# A nanobody interface on a Francisella endonuclease domain-containing protein

The surface covered by the nanobody (VHH) comprised a loop, the helix end preceding it and the C-terminal helix of an endonuclease domain-containing protein from Francisella. All structures were modeled, and the effects on binding are estimates that have not been tested experimentally.

Target sequence: MTEVFNKQSTKDKRRKLRANQTVAERKLWSCIRKDALGVRVRRQYGVGEYIVDFYIPTLKLAIEIDGDSHFTTDARQYDLVREDYMSSIGIRTIRYKNDDVINNIDSVFADLLKIVESNLSY

Starting nanobody: QVQLVETGGGLVQPGGSLKLSCAASGSISNIIRMGWYRQAPGKQRELVATMFRSGRINSEDSVKGRFTISRDNAKNTVYLQMNSLKPEDTAVYYCNALSFSGGVDYYWGQGTQVTVSS

Numbering runs sequentially along each chain and follows no antibody scheme. Each mutant was built from, and compared with, the working design, the best sequence up to that point.

## The target loop and neighboring helix

The double replacement R33→Y (CDR1) and S54→A (CDR2) came out far behind in the prediction. Binder R33 had hydrogen-bonded to the backbone of target D35 and A36, and S54 to target E117. The mutant could not be placed reliably, and either loss may have been responsible.

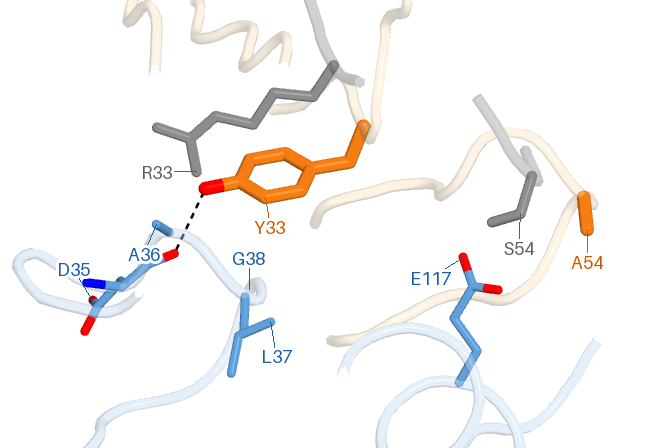
R33→Y and S54→A near target D35, A36 and E117, with old side chains gray, new ones orange and target residues blue. The close-ups each come from a single predicted structure, whose polar contacts are dashed; only those that persist from model to model count as bonds in the text.

G102→F in CDR3 also fell far behind, with no dependable binding mode. The glycine backbone had hydrogen-bonded to target D106, an approach that may have left too little room for a ring.

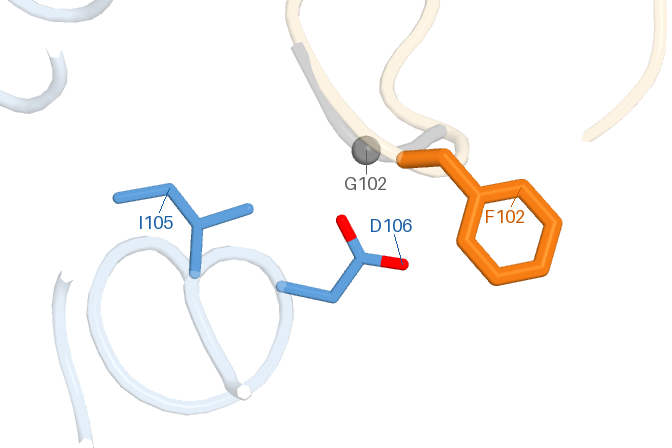
G102→F beside target I105 and D106.

N58→K in CDR2 came out ahead in the prediction and was carried forward. Asparagine had only grazed target G38, whereas lysine lay against it and hydrogen-bonded to its backbone. The longer side chain plausibly reached the loop more easily, although binder R33 lost its bond to target D35.

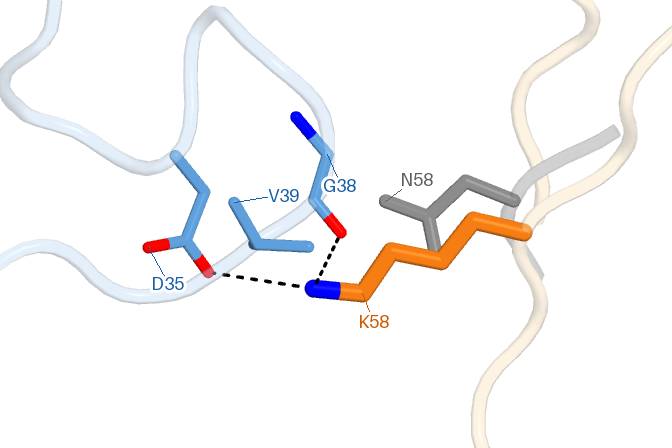
N58→K with target D35, G38 and V39.

Combining R33→G with Y106→I in CDR3 put the mutant far behind, without a reliable pose. Glycine could not reproduce the arginine's bond to the backbone of target A36, while binder Y106 had only brushed target R33, K34 and A36. The arginine was the likelier loss, but neither replacement was tested alone.

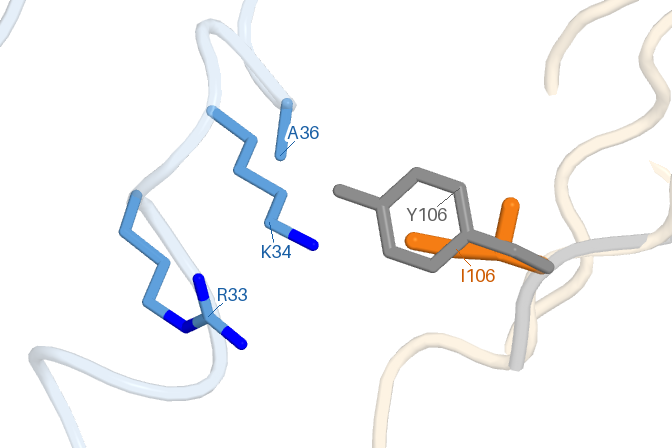
Y106→I near target R33, K34 and A36, with the mutant laid onto the earlier design's pose.

## Acidic residues and the face of the C-terminal helix

G102→D finished far behind the working design. The backbone bond to target D106 survived, but the new carboxylate sat close to that aspartate, probably causing repulsion. Binder F52 in CDR2 also lost contact with target L113.

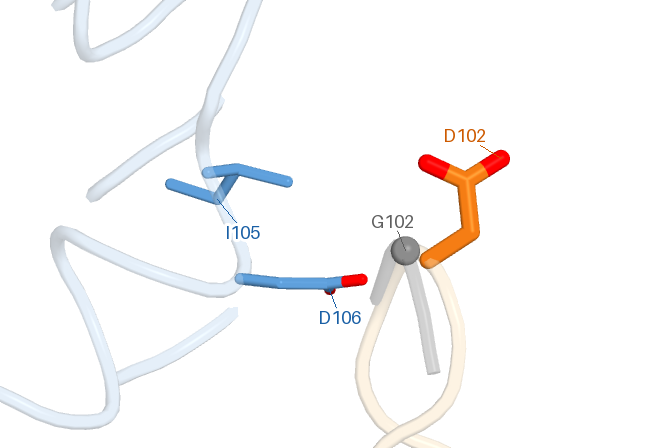
G102→D beside target I105 and D106.

With S54→K, the prediction placed the mutant behind. Serine had hydrogen-bonded to target E117, whereas lysine made no persistent contact. Despite its complementary charge, it may have been too long and flexible for so close a partner.

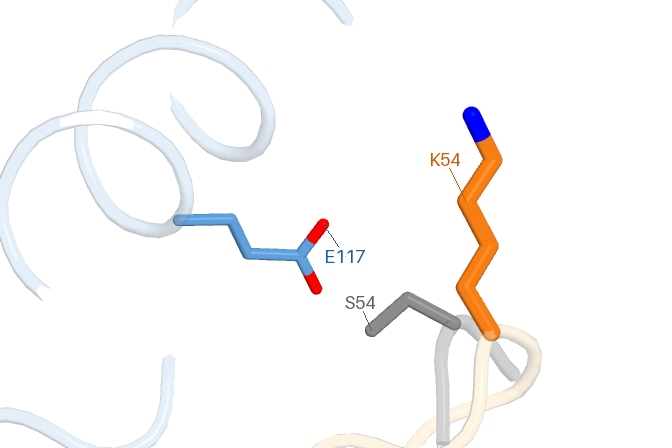
S54→K near target E117.

R56→F in CDR2 came out far behind. Arginine had formed a salt bridge with target E117, bonded to the backbone of L37 and rested against E117 and L120. Phenylalanine lay against target L120 and S121, but this packing apparently could not compensate for the lost polar interactions.

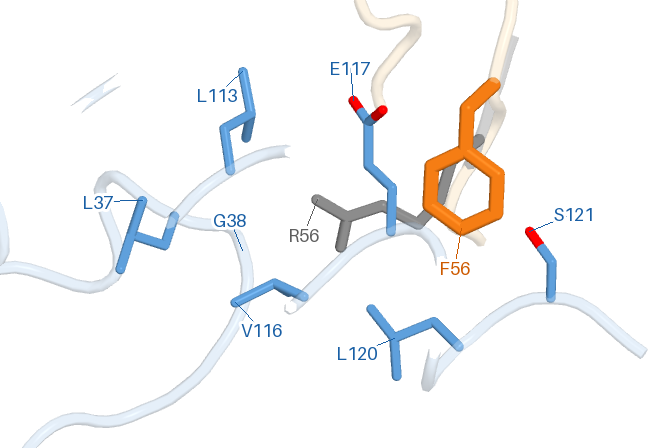
R56→F among target L37, E117, L120 and S121.

The pair I32→V (CDR1) and K58→N ended up behind. The shorter valine scarcely reached target F109, against which isoleucine had packed. Asparagine retained the lysine's contacts with target G38 in this model, and binder R33 regained its bond to target D35. The contacts therefore did not explain any cost at position 58, and the two effects could not be separated.

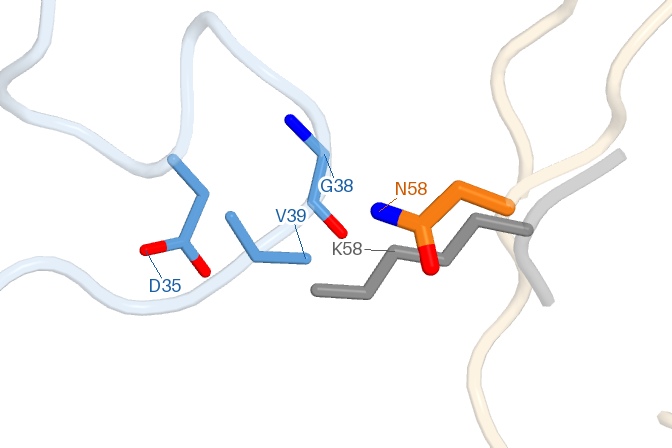
K58→N with target D35, G38 and V39.

## CDR3 and CDR1 between loop and helix

L98→Y in CDR3 came out behind in the prediction. Leucine had rested on target A36; tyrosine kept that contact, extended to K34 and bonded to its backbone. Binder Y106 also gained contact with target K34. However, binder R33 exchanged its bond to target A36 for one to D35, and F52 lost target L37 and L113. The larger residue may have gained local contacts by displacing the rest of the interface.

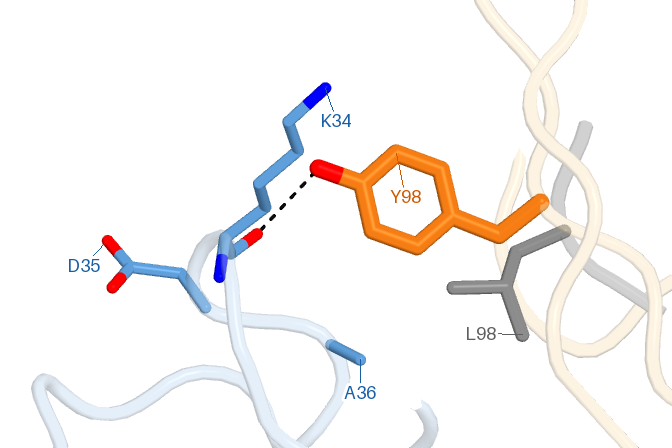
L98→Y beside target K34, D35 and A36.

G102→K likewise fell behind. The backbone bond to target D106 persisted, but lysine added no salt bridge, and binder F52 again lost target L113. With aromatic, acidic and basic replacements all unfavorable, the site probably needed glycine's small size or backbone freedom.

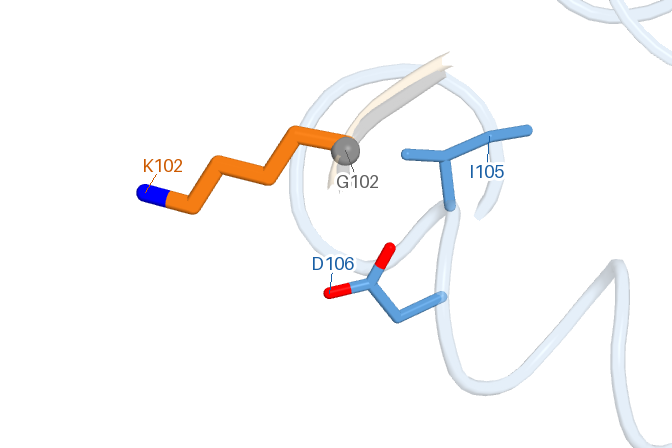
G102→K beside target I105 and D106.

I32→V together with S101→R in CDR3 came out ahead, and both entered the working design. Valine contacted target L113 where isoleucine had contacted F109, while position 101 only skimmed target D106 before and after. Binder F52 traded target G38 for E117 and L120, and binder R33 recovered its bond to target D35. Binder R56 lost its salt bridge and its bond to target L37. The nanobody appeared to have settled differently on the helix, but neither replacement could be credited individually.

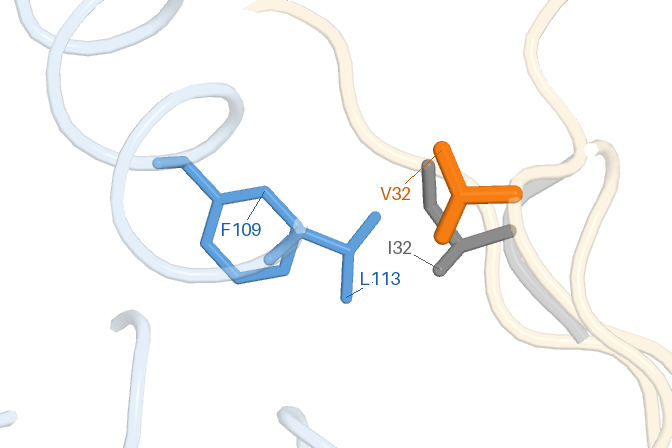
I32→V near target F109 and L113.

L98→R left the mutant far behind, with no trustworthy placement. Leucine had by then been packed between target A36 and F109, a nonpolar setting poorly suited to a charge. Together with the tyrosine result, this suggested a preference for a compact hydrophobic residue.

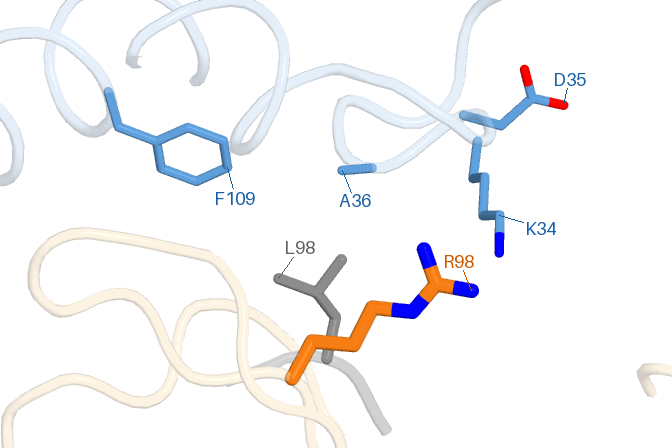
L98→R near target K34, D35, A36 and F109.

F100→Y in CDR3 was also far behind in the prediction and could not be positioned reliably. Phenylalanine had nestled among target C31, I105, D106 and F109. This largely hydrophobic site may have offered neither space nor a bonding partner for the added hydroxyl.

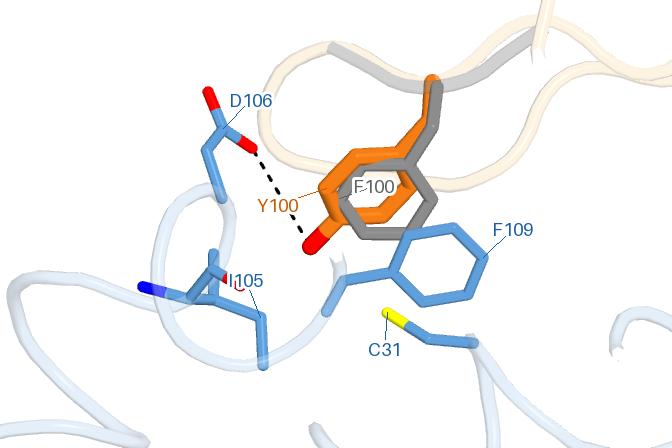
F100→Y among target C31, I105, D106 and F109.

## Around target C31 and the adjoining loop

For V104→P in CDR3, the mutant came out ahead and became the working design. Valine had by this stage made only glancing contact with target S30, C31 and A36, whereas proline sat against C31. Binder V32 gained target F109 and Y106 gained target K34, although R56 lost a bond to the backbone of target E117. Proline's restricted backbone may have held CDR3 in a suitable shape.

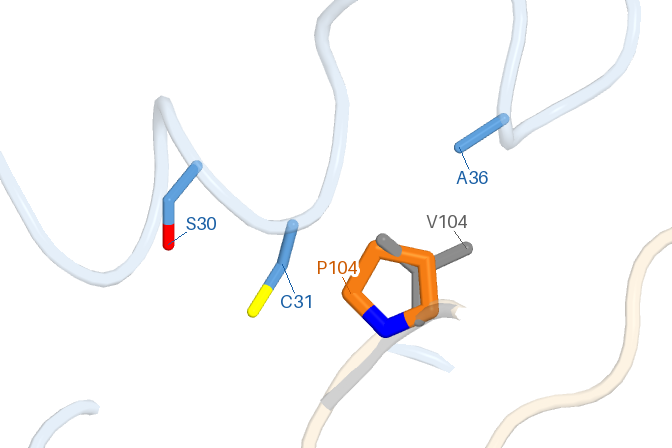
V104→P near target S30, C31 and A36.

K58→S with P104→I came out far behind, and no convincing complex was obtained. Lysine had lain along target G38, V39 and L120, and proline against C31. Serine's shorter reach, the loss of proline's rigidity, or both could have contributed.

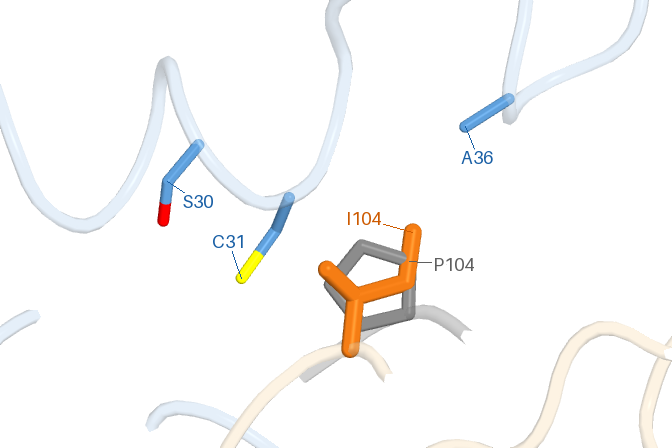
P104→I near target S30, C31 and A36.

The CDR1 pair V32→I and R33→I landed far behind, its pose uncertain. Valine had contacted target F109 and L113, while arginine had lain against target G38 and bonded to the backbone of D35 and A36. Isoleucine had been accommodated at position 32 earlier and has no side-chain hydrogen-bond donor, which pointed to position 33 without isolating it.

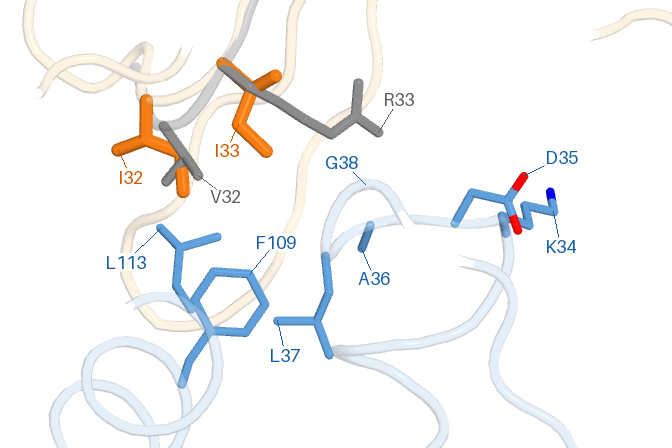
V32→I and R33→I near target D35, A36, G38, F109 and L113.

## The assembled interface

The best design carried I32→V, N58→K, S101→R and V104→P. It came out far ahead of the starting nanobody in the prediction, with a confidently modeled interface.

Final nanobody: QVQLVETGGGLVQPGGSLKLSCAASGSISNIVRMGWYRQAPGKQRELVATMFRSGRIKSEDSVKGRFTISRDNAKNTVYLQMNSLKPEDTAVYYCNALSFRGGPDYYWGQGTQVTVSS

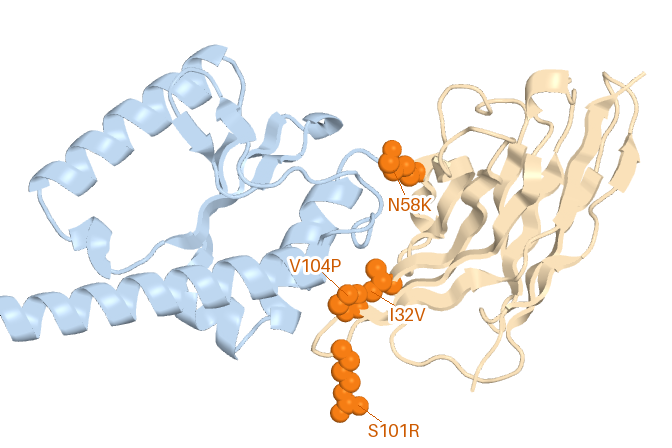
The final complex, with the target pale blue, the binder pale orange and side chains differing from the start as orange spheres.

The predictions favored a close nonpolar fit: binder F100 among target C31, I105 and F109, a compact L98 on target A36, and P104 against target C31. Binder V32 and F52 covered the helix around target L113. Glycine was preferred at binder position 102, whose backbone bonded to target D106.

Along the target loop, the models favored long side chains able to donate hydrogen bonds. Binder R33 engaged the backbone of target D35 and A36, and every mutant lacking it fell far behind, though always with a second replacement. Binder K58 spanned target G38, V39 and L120, while framework Y37 bonded to target D35 and binder Y106 to the backbone of target R33. At the helix end, a short polar S54 suited target E117, binder R56 lay along the target's tail and bonded to the L120 backbone, and binder I57 paired its backbone with that of target S121.

The predictions disfavored added bulk or charge at binder positions 98 and 102, especially an acid beside target D106, as well as a hydroxyl on F100, lysine at 54 and phenylalanine at 56.